The target is an ABM domain-containing protein from Agromyces, possibly a single domain of it: MSEPFIFIGTHRAREGKLEEFQEYFIDFCKTVVEPNEPRLLSFHGYADAPANEVTVVQIHPDAESMAHHMSVITEHVTVAYRDLLEPKSRFQVYGVARGPVLDMVREMGRTDGDALTVRQAFTGFERLPRV

The starting binder is an antibody Fv: VH: EVQLQESGPSLVKPSQTLSLTCSVTGDSKSYYKVSWIRKFPGNKLEYMGYIFVKDQTKYHPSLKSRISITRDTSKNQYYLQLNSVTTEDTATYYCARSRLRYWGQGTSVTVSS VL: DIVLTQSPATLSVTPGDSVSLSCRASQSVGTDLHWYQQKSHESPRLLIKYASTLMSGIPSRFSGSGSGTDFTLSINSVETEDFGMYFCQQSEQVIFTFGGGTKLEIK

Folding the sequences together gives this model.
């Protein structure tokens, strides 16, 4: 396995919407992401209730898996930002962006550079958990 | 406050199609997953399936050939169709949302000649 | 399909008694297990989500515990309004399943 592609988004819920976003995200995770993205290695949401925030951590085997993710989630992202999330989010990217993912990262850097971190690995390894 | 209300016929003949409507009031949000559940005589509950964003559906395997869940977001209504019913489909039918936190009052359907 | 087995099928108690209701899953559901109350002629009411989280508006005499395959709903000092059916439900899979229920009735 080559270097993974890690995408981390931190989102602030709209006032009073954290629980609703968590419920939506649970359904999104289990009914949309998990069944339609068999290559995705890890996908978790983490809530910080005092901060009214959710962080989503995604670990992909490569940028191609991330590009597929982008195609799967488009309408869901639109719904989330329309009703549940404040418009600005913070993102962290670890790995090598390619193709449509590279285009996305470049556009984020031009428009929201202060809210974007991009880094590549200089070392590491992967170990699959025992089933 | 959000409310769900089921409506439709209380009596359906075997081999016909059961059609039910779930009307949602109190908000019109399209991001919720709406589910249909039925309770048989004898208090057994069965999750029938759901409809979600982008009209994504998933159905209980035992019903997959006979069931259809659809919606009209402009009316905030959700529809259940169950084809080729038998007396085994006699049950109280519920719609629910928000991961089964909100339930309708239920509608009793008898399948009989 | 994940089968949820509830026991006992019926519990006959006097108001003031404390009781425990069991739900056992045929495979691990983690903490994706929820409890409902259904009284006669009413819809199910969510009492506890994710094994142990009490829903707003539910009396504190209700509590839940467990993870994996074995779960318990406890009612400390049963009140007359608590009689009815209790169901567990798993959400580990996208197609949910329910237990067969426990009927809590007055002795």

The site is mostly helical and rich in acidic side chains. One stretch of the target presents Glu19, Glu20, Glu23 and Asp27 along with Tyr24, Ile26, Phe28, Lys30, Thr31 and Val32. Another supplies Glu75, His76, Val79, Arg82, Asp83 and Leu84, while Lys17 lies in a loop.

All structures and effects on binding here are computed by a prediction model, with none measured in a laboratory. Residues are numbered sequentially along each chain, without an antibody numbering scheme. Each trial makes one replacement in the template, meaning the best design so far.

What happens when heavy-chain Tyr32, in CDR-H1, loses its hydroxyl through Y32F?

Result: The replacement is predicted to be neutral, so the template stays. Tyrosine hydrogen-bonds to target Glu20, whereas phenylalanine simply rests against it. Heavy-chain Lys29 gains a salt bridge to Glu20, and heavy-chain Ser30 loses its hydrogen bond to target Arg82. The tyrosine hydroxyl seems dispensable.

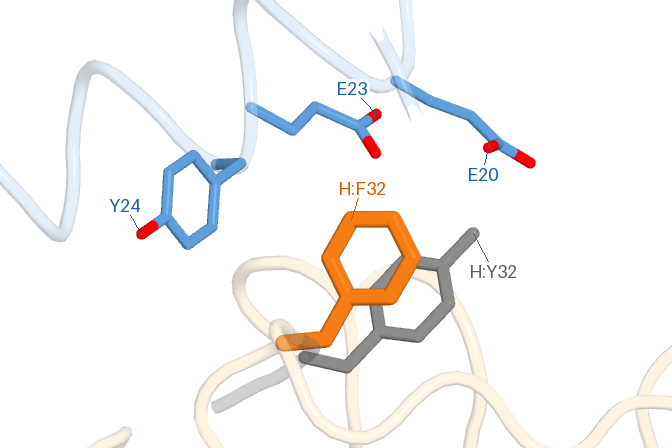
Heavy-chain Y32F, with the old side chain in gray, the new one in orange and target Glu20, Glu23 and Tyr24 in blue. Dashes in these pictures mark polar contacts in a single prediction; a bond that most other predictions lack is treated as absent in the text.

How does the design respond to heavy-chain Y50R, which trades a CDR-H2 ring for a positive charge?

Result: Predicted binding is much weaker, and the replacement is dropped. Tyr50 lies against target Thr31, but with arginine the model finds no reliable binding arrangement. A flexible, charged chain may be a poor substitute for that broad ring, though there are no dependable new contacts to confirm this.

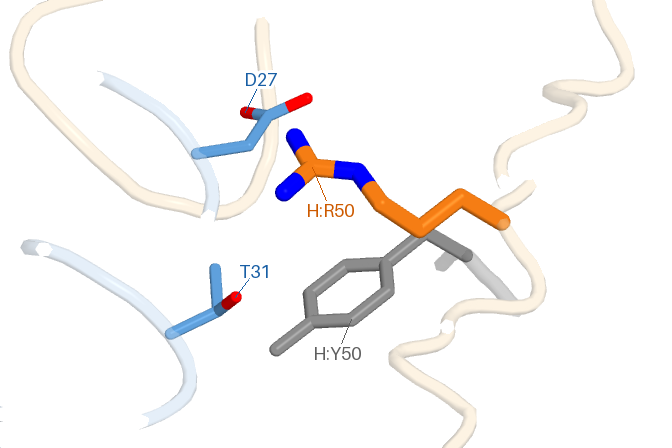
Heavy-chain Y50R with target Asp27 and Thr31.

What about a smaller polar ring at heavy-chain position 32, through Y32H?

Result: This is predicted to boost binding, and it enters the template. Histidine hydrogen-bonds to target Glu20 as tyrosine does, and neighboring heavy-chain Tyr31 now also leans on Glu20. A compact hydrogen-bond donor may fit better beside this carboxylate, although such similar contacts only partly explain the gain.

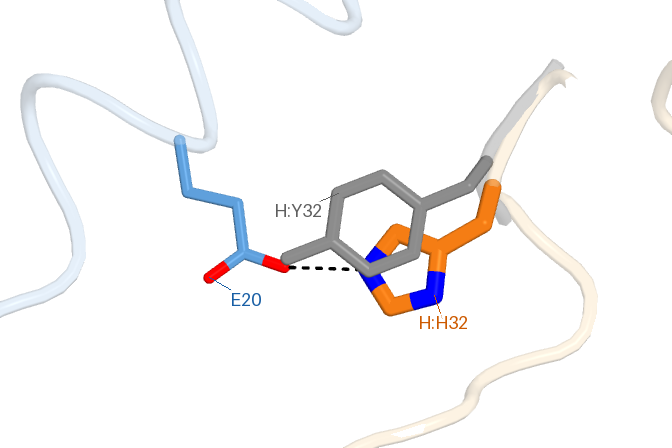
Heavy-chain Y32H with target Glu20.

What does reversing a CDR-H1 charge with heavy-chain K29E do?

Result: Predicted binding is about the same, and lysine stays. Lys29 only grazes target Asp83, and glutamate finds no lasting partner. Heavy-chain Tyr31 picks up a hydrogen bond to target Lys17, to no net benefit. In this template, position 29 seems too loosely engaged for its charge to matter.

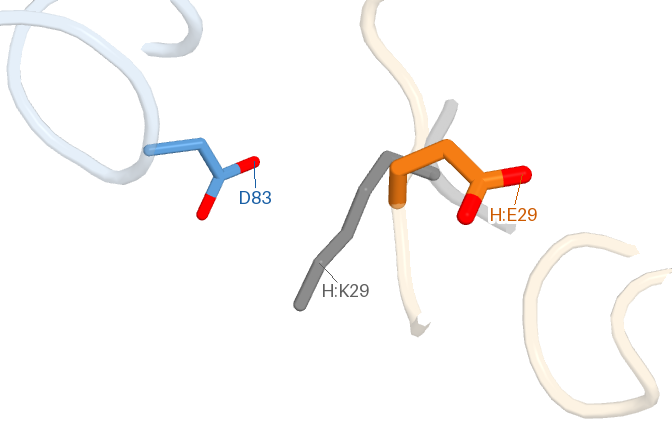
Heavy-chain K29E with target Asp83.

And what does a charge reversal do in CDR-H3, with heavy-chain R101D?

Result: A large loss is predicted, so Arg101 remains. Its salt bridge to target Glu23 disappears, and aspartate makes no stable contact. Light-chain Lys49 picks up Glu23, but the heavy chain loses contacts with target Glu75, His76 and Arg82. A negative charge facing a cluster of glutamates probably unsettles the wider interface.

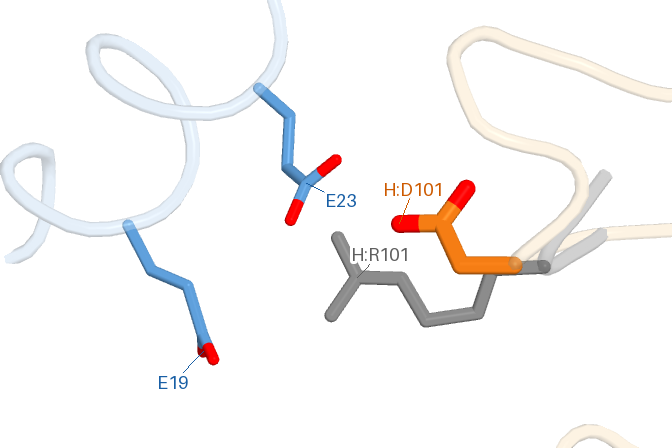
Heavy-chain R101D with target Glu19 and Glu23.

How does a small, uncharged side chain fare at heavy-chain position 50, with Y50T?

Result: It is predicted to be very harmful and is discarded. Where tyrosine covers target Thr31, threonine leaves the model unable to place the binder with confidence. Since arginine and threonine both fare badly, the likelier cause is loss of the tyrosine itself, whatever the incoming charge.

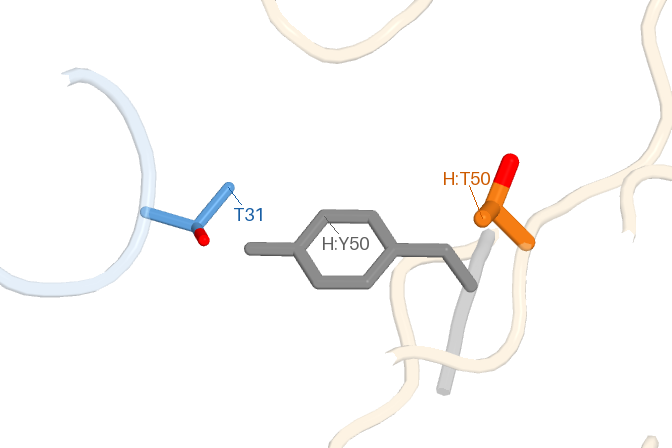
Heavy-chain Y50T with target Thr31.

What comes of adding a methyl group in CDR-H1 through heavy-chain S30T?

Result: The replacement is predicted to be harmless but no improvement, and serine stays. Both side chains offer a hydroxyl that hydrogen-bonds to target Arg82. Elsewhere, heavy-chain Arg99 settles against target Glu23. The extra methyl appears to fit without contributing.

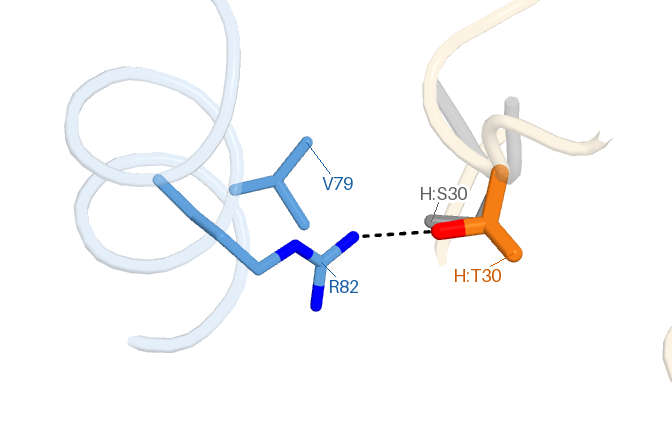
Heavy-chain S30T with target Val79 and Arg82.

What if heavy-chain V53H puts a polar ring in place of a CDR-H2 valine?

Result: Predicted binding is essentially unchanged, so the template keeps valine. Val53 touches target Glu75 and His76, while histidine touches His76 and Val79. The hydrogen bond from heavy-chain Ser30 to target Arg82 is lost. This looks like an even exchange at a position with some freedom.

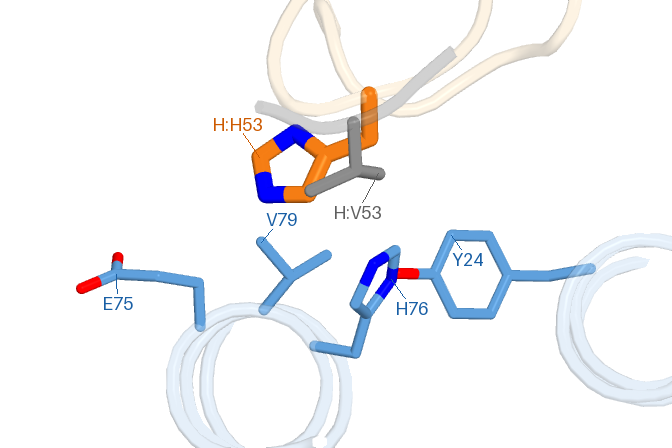
Heavy-chain V53H with target Tyr24, Glu75, His76 and Val79.

What is the effect of enlarging a CDR-H3 serine with heavy-chain S98Y?

Result: This is predicted to diminish binding and is not kept. Serine hardly reaches target Glu23, whereas tyrosine presses against Glu20 and Glu23 and hydrogen-bonds to the Glu20 backbone. However, heavy-chain Arg101 loses its salt bridge to Glu23, which pairs with heavy-chain Arg99 and light-chain Lys49 instead. The bond from heavy-chain Ser30 to target Arg82 also goes. The ring's new contacts probably come at the cost of a better existing arrangement.

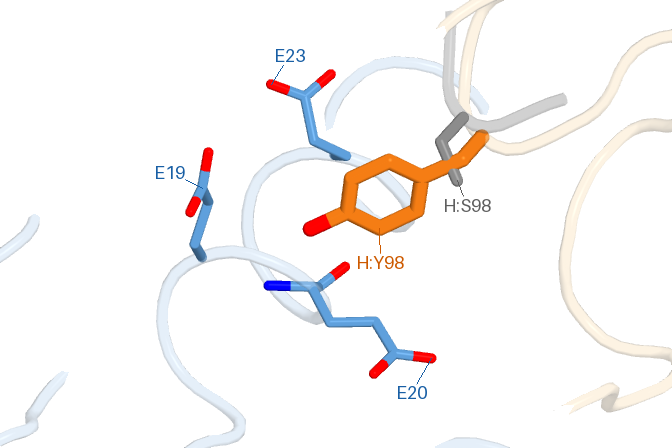
Heavy-chain S98Y with target Glu19, Glu20 and Glu23.

How does heavy-chain K54L, a hydrophobic replacement in CDR-H2, compare?

Result: It is predicted to be deleterious, and lysine remains. Lys54 lies along target Glu75, and leucine touches both Glu75 and His76. Heavy-chain Val53 loses Glu75, while target Thr31 gains heavy-chain Lys33 and Phe52 as partners but loses light-chain Val94. A positive charge may suit the neighborhood of Glu75 even without a salt bridge.

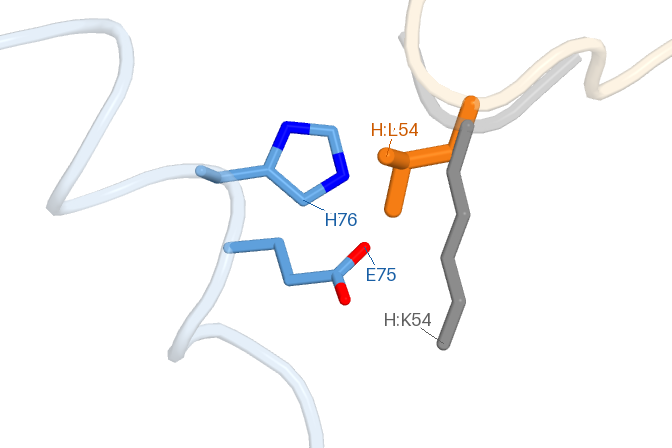
Heavy-chain K54L with target Glu75 and His76.

What happens with a different aromatic ring at heavy-chain position 50, through Y50H?

Result: Predicted binding is weaker, though by less than with arginine or threonine, and tyrosine stays. Histidine only brushes target Thr31, against which tyrosine sits snugly. Contacts with target Lys30, Glu75 and Arg82 are lost elsewhere. Together, these variants suggest that a ring helps hold the binding arrangement and that tyrosine's larger one does it better.

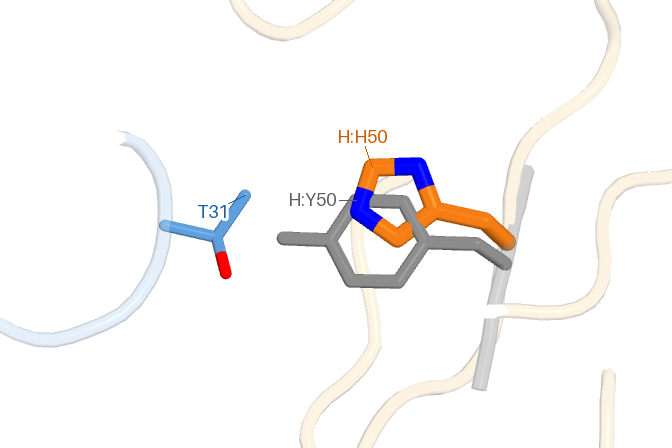
Heavy-chain Y50H with target Thr31.

What follows when heavy-chain Y31A cuts a CDR-H1 tyrosine down to a methyl group?

Result: The replacement is predicted to be beneficial and joins Y32H in the template. Tyr31 hydrogen-bonds to target Glu20 and touches Glu20, Tyr24, Val79, Asp83 and Leu84. Alanine gives up Glu20 and Leu84 but keeps the rest, and the backbones of heavy-chain Ala31 and Ser30 now hydrogen-bond to Asp83. Heavy-chain Val53 reaches target Val79, and heavy-chain Lys54 reaches His76 as Phe52 leaves it. Removing the ring plausibly lets the loop sit closer to the target.

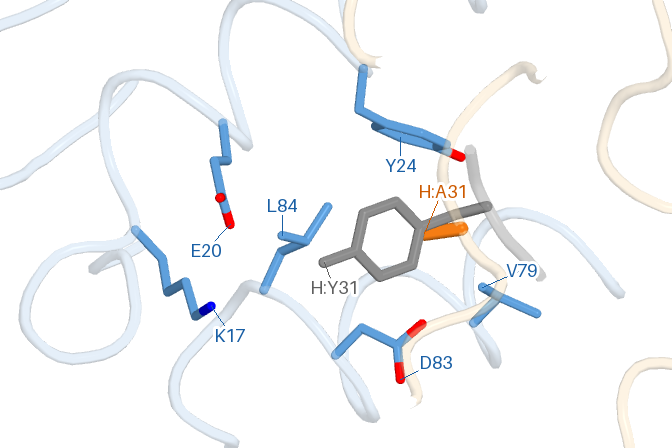
Heavy-chain Y31A with target Lys17, Glu20, Tyr24, Val79, Asp83 and Leu84.

Where does heavy-chain F52W, a larger ring system in CDR-H2, take the design?

Result: It is predicted to diminish binding sharply, so Phe52 stays. Phenylalanine nestles among target Tyr24, Asp27, Phe28 and Val32, and tryptophan keeps these and adds His76. Yet the backbone hydrogen bonds to target Asp83 vanish, as does the contact of heavy-chain Val53 with Val79. New salt bridges to target Glu23 do not compensate. The extra bulk may prop the neighboring loops away from the surface.

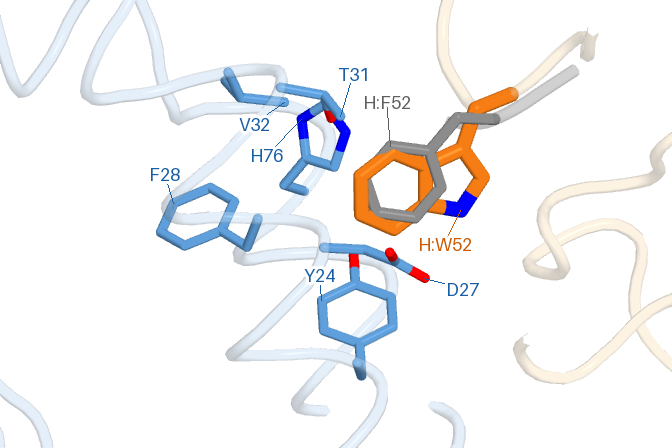
Heavy-chain F52W with target Tyr24, Asp27, Phe28, Thr31, Val32 and His76.

What does a charge reversal in the framework, light-chain K49E, bring?

Result: It brings a large predicted loss and is set aside. Lys49 forms a salt bridge with target Glu19, whereas glutamate has no steady partner. Heavy-chain Arg101 replaces Arg99 in resting on target Glu23, and heavy-chain Lys54 loses His76. As with R101D, attraction to the glutamate cluster probably turns into repulsion.

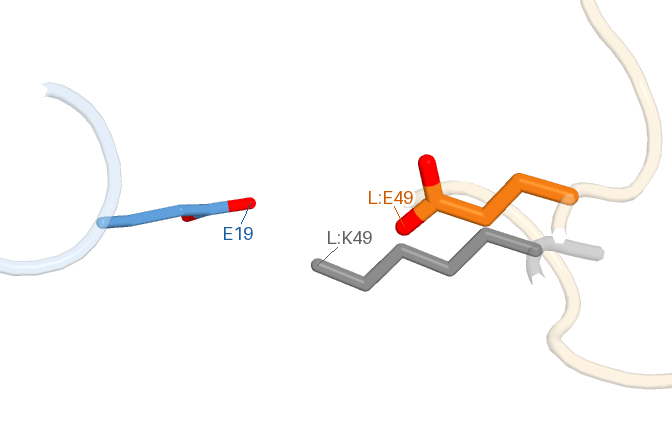
Light-chain K49E with target Glu19.

How does an acidic side chain fare in CDR-L3, with light-chain V94D?

Result: The predicted effect is neutral, and valine is retained. Val94 rests on target Thr31, while aspartate only skims Lys30 and Thr31 and forms no salt bridge. The valine contact appears to contribute little.

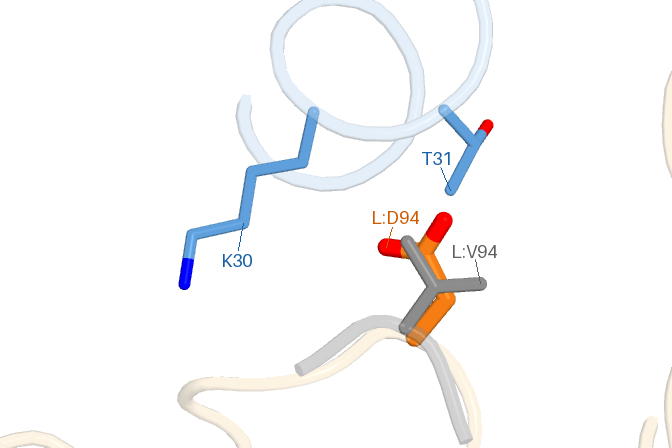
Light-chain V94D with target Lys30 and Thr31.

What does heavy-chain K29E do in the template that now carries Ala31?

Result: Here it is predicted to be helpful, and it is carried forward. Lys29 now lies against target Asp83. Glutamate keeps that contact and adds a salt bridge to target Lys17, while an unfavorable approach between heavy-chain Asp27 and target Glu20 disappears. Only Y31A separates this trial from the earlier, neutral K29E, so the smaller neighbor probably lets the loop bring glutamate within reach of Lys17.

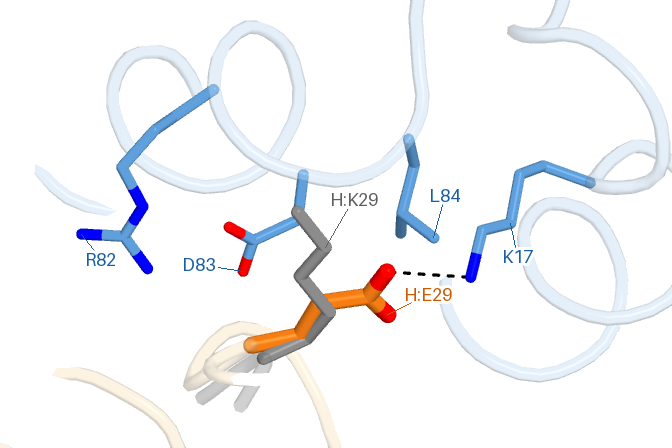
Heavy-chain K29E with target Lys17, Arg82, Asp83 and Leu84.

The best design overall carries heavy-chain K29E, Y31A and Y32H, all in CDR-H1. Its interface is modelled with confidence, and its predicted binding is far stronger than at the start.

Final sequence: VH: EVQLQESGPSLVKPSQTLSLTCSVTGDSESAHKVSWIRKFPGNKLEYMGYIFVKDQTKYHPSLKSRISITRDTSKNQYYLQLNSVTTEDTATYYCARSRLRYWGQGTSVTVSS VL: DIVLTQSPATLSVTPGDSVSLSCRASQSVGTDLHWYQQKSHESPRLLIKYASTLMSGIPSRFSGSGSGTDFTLSINSVETEDFGMYFCQQSEQVIFTFGGGTKLEIK

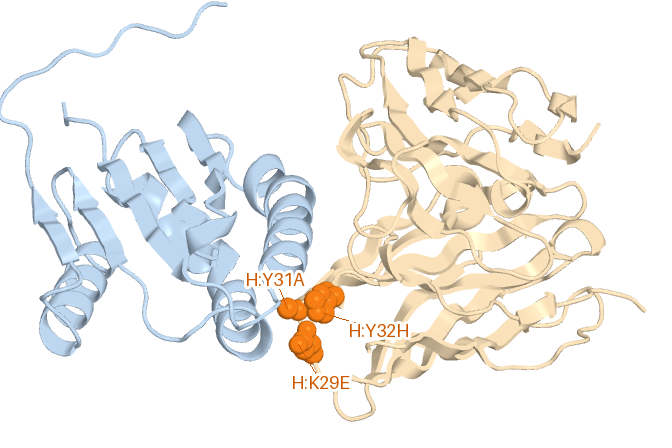
The final complex, with the target in pale blue, the binder in pale orange and the side chains changed by heavy-chain K29E, Y31A and Y32H as orange spheres.

So what does this target want from a binder? The predictions favor positive charges facing target Glu19, Glu20 and Glu23, supplied by heavy-chain Arg101 and light-chain Lys49, and they favor lysine over leucine at heavy-chain position 54, beside target Glu75. Heavy-chain Lys33 and Arg99 pair with target Asp27, and light-chain Asp32 with target Lys30, although no trial tests those positions.

Among the rings, the model prefers heavy-chain Tyr50 over target Thr31, and heavy-chain Phe52 against target Tyr24, Phe28 and Val32. In heavy-chain CDR-H1, it favors histidine at 32 beside target Glu20, alanine at 31 with the backbone bonding to target Asp83, and, once that alanine is present, glutamate at 29 for target Lys17. Heavy-chain positions 30 and 53 and light-chain position 94 tolerate the replacements tried.

The predictions argue against acidic residues facing the glutamate cluster, against giving up heavy-chain Tyr50, and against extra bulk at heavy-chain positions 52 and 98, where new local contacts come with the loss of others.